# Minibinder swaps against a Neobacillus DUF4298 domain-containing protein

Target, the DUF4298 domain-containing protein from Neobacillus: MEQIIQFDNQLMEKILILEEECQKLSEQFKLQFQTEFQQGQSLSIDVVRLRKGKEASSDDLFEEDYESFIEIGLEHDGEYFPNGYIPLWKCKCEWLQKTGYLTCREIDDIKKTLTALLNEMVEDYGQETP

Starting minibinder: VRPRPKVSREEFERALELARERYRRKYGVSDEELERIVEEVRREYRALGGQYPYSNDPRVRRLLRLLFRALIRLR

Here is the predicted structure of the unmutated complex.
């Protein structure tokens, strides 16, 4: 991730666009891959926004302890298990200094990462018995 | 957004031992590499306060999926 110390409107817009594009991508991949899983398995792919461990919105993206990431998981028999995440943006405030961490990955690299993870999940959660 | 499940230390260690044994049988990795992967999962579990861990390393994710299957079996 790239370290950023200058927080301006251009950076804000870049992060907003990134998060929105990743949400669209997450929805597309969820639809594409859901049929690869068995009945009783529910695929979840979403952009998650947290601040201090609690749900946040993009209005908080420059606030201390904000983070956003793509979370991938599977629900099985009513229980949800995360299988991976892709960090997008973090904001920290230490010693009177705000520091941001932005993903260095382009959308195409994020697509490749999602595809690889989802193919692994399909392979690993398939009809393998002991 | 869904919270990650918490797994008791006893459940986790039991399931992890089953997952380790299945990993060794299924994948041709050295004992040293397997122990490194197992310790990474333990480290993440402790760092997350007993929540189910995850990783971006494909080898660790593979163990985590076996761990998930073991947890479902033991419950």
């Amino acid at each position: 991730m790239e370290q950023i110390i200058q927080f301006d409107n251009q950076l804000m817009e870049k992060i907003l666009i990134l998060e929105e594009e990743c949400q669209k991508l997450s929805e597309q991949f969820k639809l594409q891959f859901q049929t690869e899983f068995q009945q009783g398995q529910s695929l979840s792919i979403d952009v998650v926004r947290l601040r201090k461990g609690k749900e946040a919105s993009s209005d908080d993206l420059f606030e201390e302890d904000y983070e956003s990431f793509i979370e991938i998981g599977l629900e099985h028999d009513g229980e949800y298990f995360p299988n991976g995440y892709i960090p997008l943006w973090k904001c920290k405030c230490e010693w009177l200094q705000k520091t941001g961490y932005l993903t260095c990955r382009e959308i195409d690299d994020i697509k490749k990462t999602l595809t690889a993870l989802l193919n692994e999940m399909v392979e690993d959660y398939g009809q393998e018995t002991p | 957004v869904r919270p990650r499940p918490k797994v008791s230390r006893e459940e986790f260690e039991r399931a992890l031992e089953l997952a380790r044994e299945r990993y060794r049988r299924k994948y041709g990795v050295s004992d040293e590499e397997l122990e490194r992967i197992v310790e990474e999962v333990r480290r993440e579990y402790r760092a997350l306060g007993g929540q189910y861990p995850y990783s971006n390393d494909p080898r660790v994710r593979r163990l985590l999926r076996l761990l998930f299957r073991a947890l479902i079996r033991l419950r």

All structures and binding outcomes here were computed by a prediction model, and none was measured in an assay.

## Step 1: R65N and L66A

Both swaps lay in the binder's third helix. The starting design could not be placed reliably on the target, so R65 and L66 had no dependable contacts. With the pair, predicted binding rose sharply, and this became the working design.

N65 hydrogen-bonded to target N83 and Y125 and lay against D124 and Y125, while A66 only grazed D124. Shorter side chains may have let the helix settle closer, though neither swap could be credited alone.

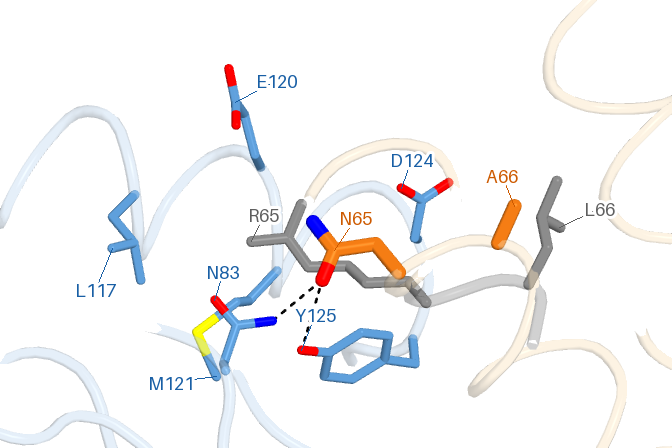
R65N and L66A near target N83, D124 and Y125, with old side chains in gray, new ones in orange and target residues in blue. Throughout, dashed lines are the polar contacts of just the one model drawn; the text goes by what most predictions agree on, which may be fewer bonds.

## Step 2: R62S and F68M

In helix 3, binder R62 formed a salt bridge with target E120, and F68 nestled among target L74, H76, F81 and Y125. Scoring the swaps suggested much poorer binding, and they were dropped.

The variant had no reliable placement. Serine cannot supply a long, positive side chain, and methionine lacks a flat ring to set against aromatic neighbours, so either change could have been responsible.

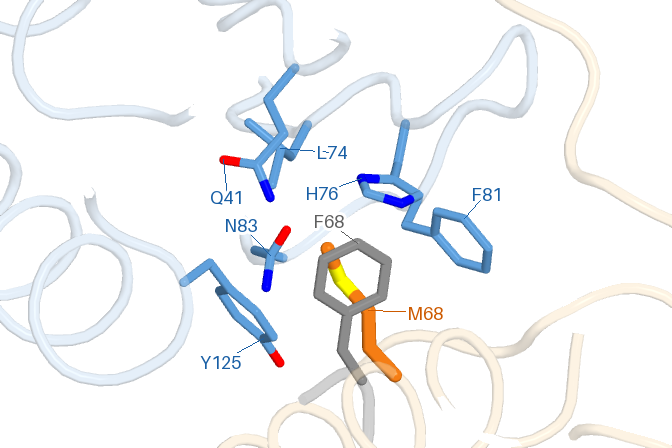
F68M beside target L74, H76, F81 and Y125.

## Step 3: N56Q and R61Q

Binder N56, in the loop before helix 3, rested on target Y85 and hydrogen-bonded to its backbone. R61, in helix 3, touched target N83 and L117 and paired with E120. The model indicated a far weaker interface, so the working design stood.

Q56 still touched Y85 but without the hydrogen bond, Q61 met only G84, and binder N65 came off target D124. Glutamine was perhaps too long at 56, and at 61 it removed a charge facing an acidic residue.

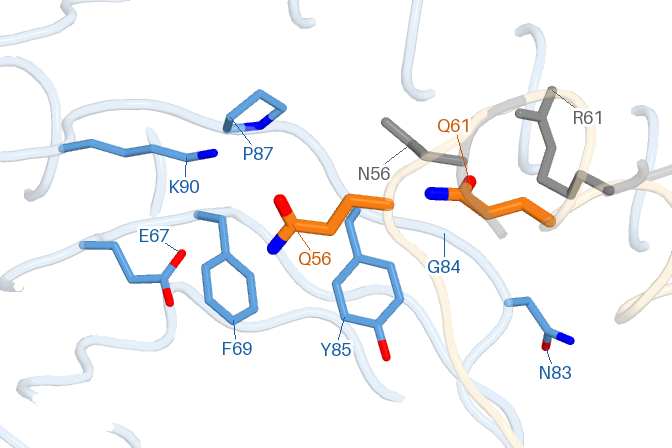
R61Q and N56Q with target N83, G84 and Y85.

## Step 4: R2Y and R75K

These swaps sat at opposite ends of the binder. R2 hydrogen-bonded to target S44 and leaned on Y80, while R75 made a salt bridge with target E79. When both were made, predicted binding went down steeply, and neither was kept.

The model no longer found a convincing arrangement. Lysine retained the charge at 75 whereas tyrosine removed it at 2, but both gave up arginine's broad hydrogen-bonding tip, and their effects could not be separated.

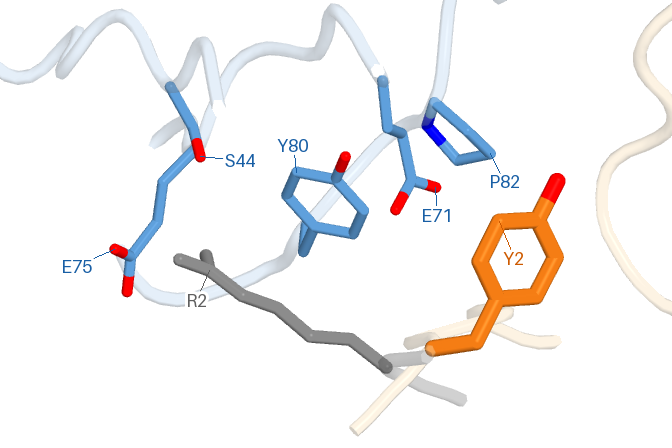
R2Y, laid onto the earlier design's pose, near target S44, E75 and Y80.

## Step 5: R4V and F68Y

Binder R4, in the N-terminal loop, lay on target P82, and F68 occupied the patch formed by target L74, H76, F81 and Y125. Against the working design, this variant lost on predicted affinity and was set aside.

V4 still touched P82, and Y68 kept the ring's contacts while adding a hydrogen bond to H76. However, binder V1 left target L50, and binder R69 left D124. The new bond may not have repaid the cost of burying a hydroxyl, or valine may have shifted the loop.

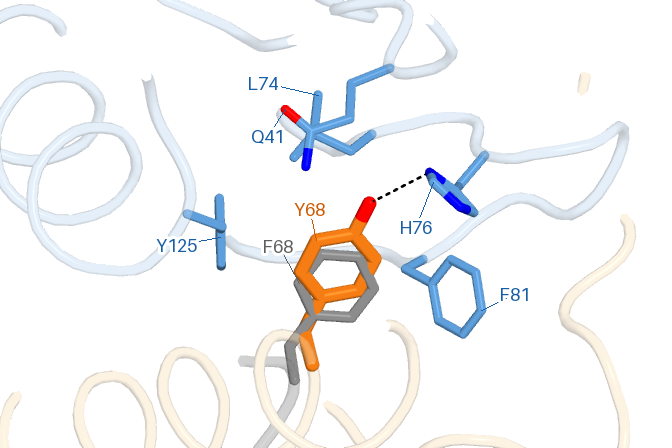
F68Y among target L74, H76, F81 and Y125.

## Step 6: E44R and L67F

Neither binder E44, in helix 2, nor L67, in helix 3, had a lasting contact with the target. Given these swaps, predicted binding rose, and both entered the working design.

R44 and F67 also stayed clear of the target, and binder N65 lost its hydrogen bond to target Y125, so contacts did not explain the gain. A more positive charge might suit this acidic target, or phenylalanine might brace the binder's fold.

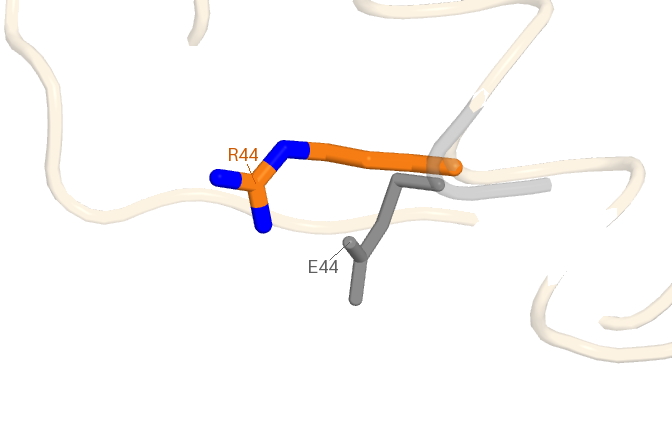
E44R, with no target residue near enough to draw.

## Step 7: N65L and R69I

In helix 3, binder N65 hydrogen-bonded to target N83 and lay against D124 and Y125. R69 touched target D124 and hydrogen-bonded to its backbone. Scoring pointed to much poorer binding, and the pair was discarded.

L65 contacted target M121 and D124, and I69 contacted D124, Y125 and E128, but neither side chain could hydrogen-bond. Binder R22 and K26, in helix 1, also lost their hold on target E123. Hydrophobic groups probably made poor partners for this acidic stretch.

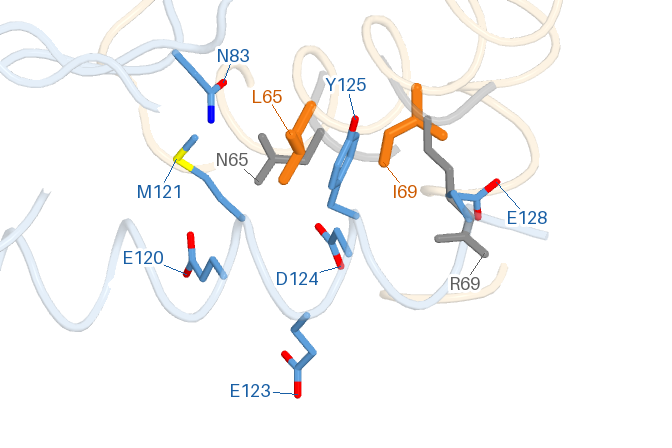
N65L and R69I near target N83, M121, D124, Y125 and E128.

## Step 8: R69L

This swap changed only binder R69, with its hydrogen bond to the target D124 backbone. The model predicted a weaker interface, and arginine stayed.

L69 merely brushed target D124, Y125 and Q127, and binder R22 and K26 lost contacts with E123 and D124. Binder R61 gained hydrogen bonds to target N83 and the L117 backbone, apparently without compensating. Position 69 seemed to need a long, polar side chain, which may also have kept helix 1 seated.

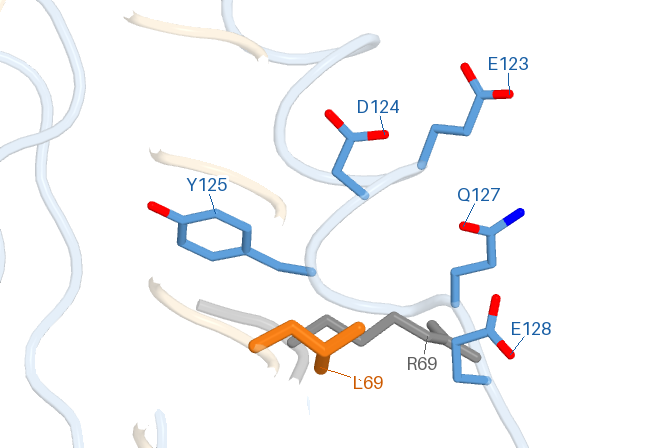
R69L beside target D124, Y125 and Q127.

## Step 9: I72N

Binder I72, late in helix 3, rested against target H76. With asparagine there, predicted binding went down a long way, so isoleucine was retained.

N72 still touched H76, and the contacts alone did not account for so large a drop. Asparagine probably offered the histidine ring too little nonpolar surface, and it also tends to be less favorable in helices.

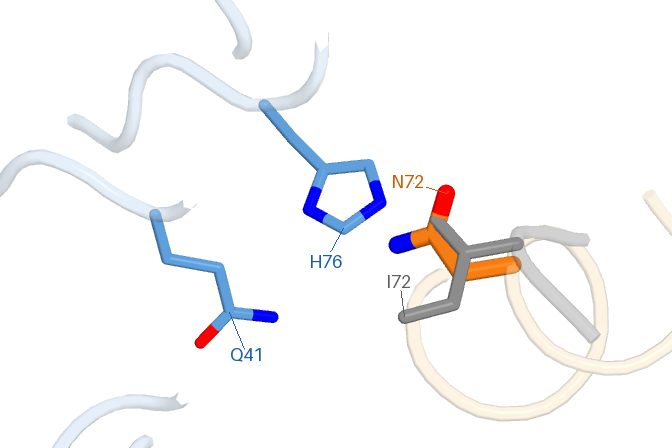
I72N next to target Q41 and H76.

## Step 10: A66F

Binder A66, in helix 3, made only glancing contact with target D124. Compared with the working design, the phenylalanine variant lost on predicted affinity and was not adopted.

F66 pressed against D124, and binder R61 and N65 gained hydrogen bonds to target N83 and D124, respectively. Meanwhile, binder R22 and K26 lost contacts with target E123 and D124. The bulky ring may have crowded helix 1 away, which would fit the earlier gain when leucine gave way to alanine alongside R65N.

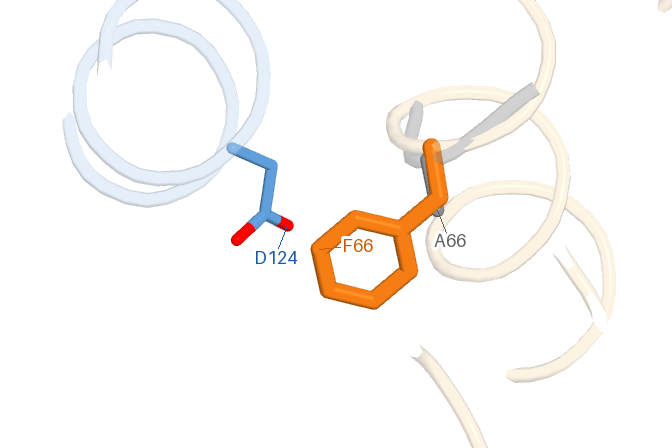
A66F beside target D124.

## Step 11: L48A

Binder L48, in helix 2, had no persistent contact with the target. Predicted binding rose with alanine in its place, and the swap was carried forward.

A48 did not engage the target either, so the benefit was presumably indirect. The small, helix-favoring residue may have helped position the following loop, which carries binder Y52, Y54 and N56.

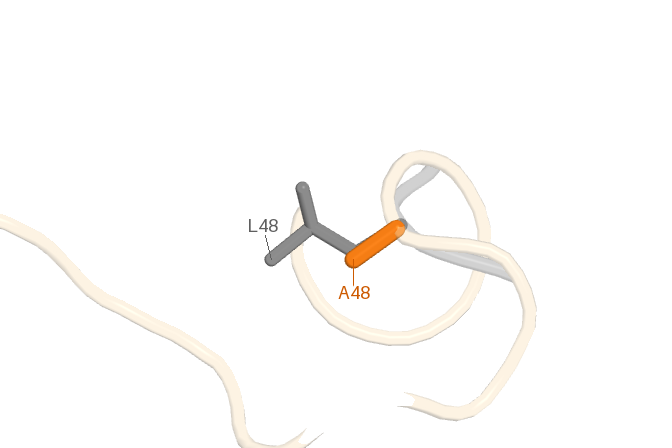
L48A, with no target residue within drawing range.

## Step 12: N56E and R69L

Binder N56 held its hydrogen bond to the target Y85 backbone, while R69 now touched target D124 and formed a salt bridge with E128. Scoring suggested far poorer binding, and the working design was unchanged.

E56 and L69 still touched Y85 and E128, respectively, but both polar links were gone. Binder R61 gained a hydrogen bond to target N83. R69L alone had been less damaging in an earlier background, so glutamate at 56 probably added to the cost.

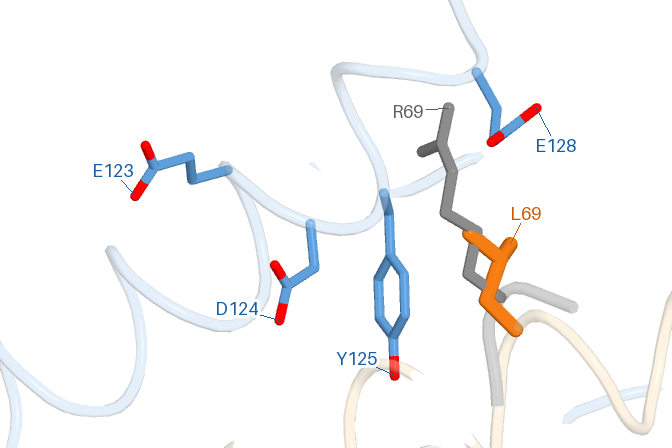
R69L near target D124, Y125 and E128.

## Step 13: N56E and L64I

Here the swap at binder N56, partner of target Y85, came with one at L64, a helix 3 residue with no regular target contact. The model indicated a greatly weakened interface, and both were rejected.

E56 moved from Y85 to target P87, I64 remained out of contact, and binder V1 left target L50. The missing backbone bond was a likely cause, although branched isoleucine could also have disturbed the helix.

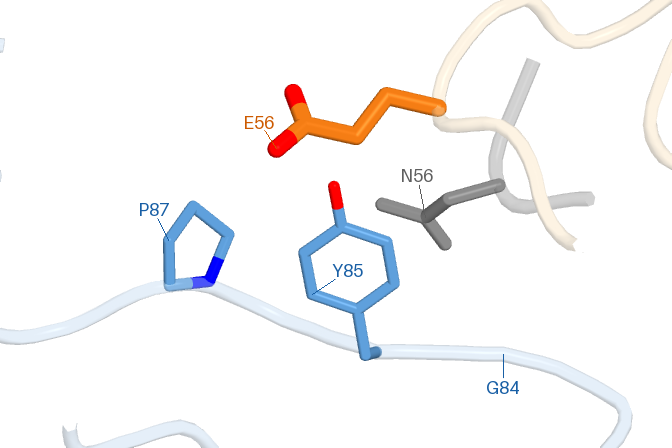
N56E with target G84, Y85 and P87.

## Step 14: R2W and Y54K

Binder R2 now paired with target E75 and lay on Y80. Y54, in the loop before helix 3, stretched along target P82, N83, G84 and Y85. Making both swaps sent predicted binding down, so they were left out.

W2 kept Y80 but lost the salt bridge, and K54 reached only P82. Binder R69 and R73 also lost their salt bridges to target E128. A slender lysine probably covered the strand less well than a ring, though the lost charge at 2 may have mattered too.

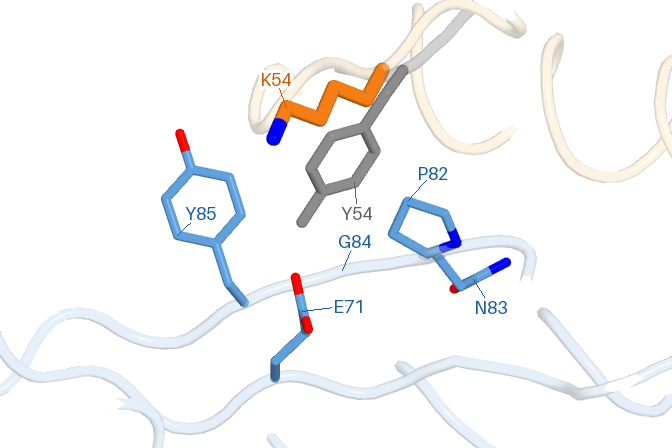
Y54K along target P82, N83, G84 and Y85.

## Step 15: N56Q and R61M

Binder N56 was bonded to the target Y85 backbone, and R61 lay against target N83 and L117. This variant trailed the working design widely on predicted affinity and went no further.

Q56 again touched Y85 without the hydrogen bond, and M61 retained only N83. Binder Y27 and N65 gained hydrogen bonds to target E120 and the N83 backbone, respectively. However, binder Y54 slipped off target N83 and G84, and K26 off E123, suggesting that the pair had unsettled the binder's fit.

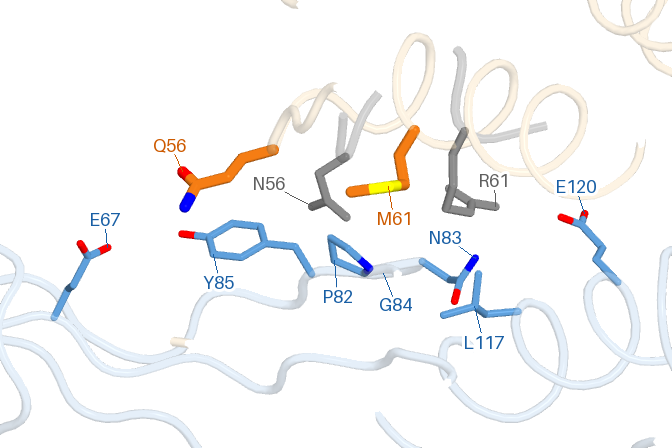
R61M and N56Q near target N83, Y85, L117 and E120.

## Step 16: A47R and Q51K

Binder A47, in helix 2, and Q51, in the following loop, had no sustained target contacts. Predicted binding stayed about level with the swaps, and the working design remained as it was.

Neither new residue engaged the target, although binder N65 regained its hydrogen bond to target Y125. Extra positive charge away from the interface did not appear to be enough for a gain.

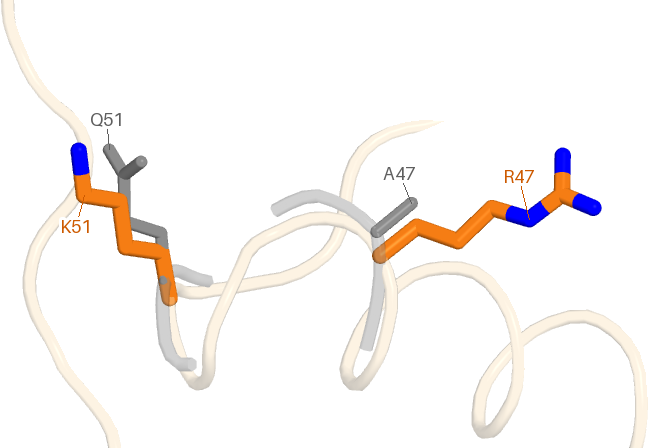
A47R and Q51K, with no target residue close enough to show.

## Step 17: A47R and N56E

This step combined a swap at binder A47, away from the interface, with one at N56, on target Y85. Scoring suggested poorer binding, and neither was taken up.

R47 stayed out of contact, and E56 only skimmed Y85. Binder R69 lost its salt bridge to target E128, while R61 gained a hydrogen bond to target N83. Since A47R had been tolerated alongside Q51K, N56E was the likelier cause, being longer than asparagine and lacking its amide donor.

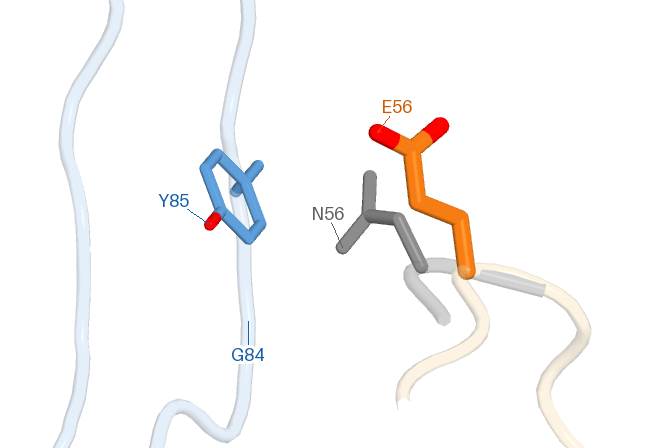
N56E beside target G84 and Y85.

## Step 18: R2Y and R69K

Binder R2 contacted target E75 and Y80, and R69 contacted target D124 and E128. The model predicted a much weaker interface, and the swaps were dropped.

Y2 kept Y80 but not the E75 salt bridge, while K69 kept the E128 salt bridge but left D124. Binder R61 gained hydrogen bonds to target N83 and the L117 backbone. Each replacement seemed to do only part of its arginine's job, though their separate costs remained unknown.

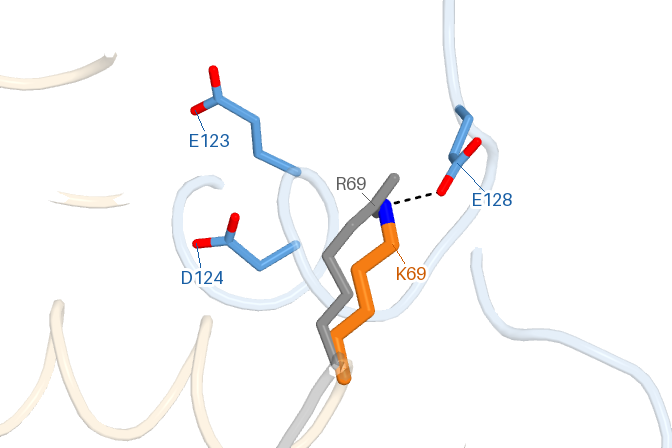
R69K near target E123, D124 and E128.

## The final design

The best design came from step 11 and carried E44R, L48A, R65N, L66A and L67F. It was predicted to bind far better than the start, with a confidently modelled interface.

Final minibinder: VRPRPKVSREEFERALELARERYRRKYGVSDEELERIVEEVRRRYRAAGGQYPYSNDPRVRRLLNAFFRALIRLR

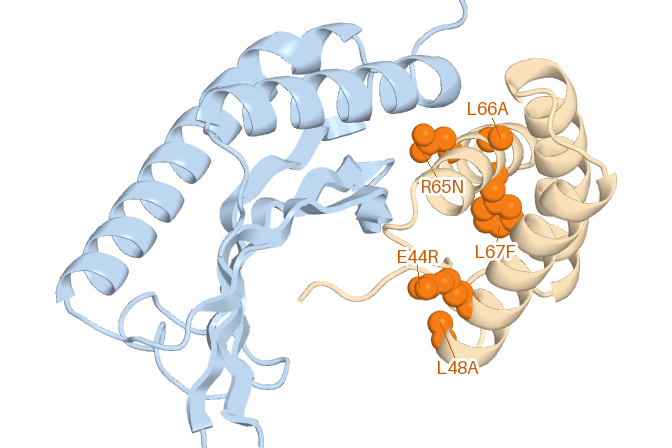
The final complex, with the target in pale blue, the binder in pale orange and side chains that differ from the start as orange spheres.

## What the predictions favored

Along the target's acidic helix and adjoining loop, the predictions favored long, positive binder side chains: R62 at E120, R22 and K26 at E123 and D124, and R69 and R73 at E128. At the binder's ends, R2 and R75 met target E75 and E79. Of these, only R69 was changed alone, and leucine served less well there.

The target's strands were matched by nonpolar surfaces, with binder F68 in the L74, H76, F81 and Y125 patch, I72 on H76, Y52 on F81, and Y54 along P82 to Y85. Short amides supplied hydrogen bonds from binder N56 to the target Y85 backbone and from N65 to target N83, which R61 also touched. Every variant replacing N56 fared worse, though each carried a second swap.

The predictions argued against bulk at binder position 66, asparagine at 72, longer residues at 56, and hydrophobic replacements at 65 and 69. New hydrogen bonds often appeared in variants that fared worse, so they were a poor guide alone. Positions outside the interface were worth varying, since L48A and the E44R and L67F pair improved predicted binding without any steady target contact of their own.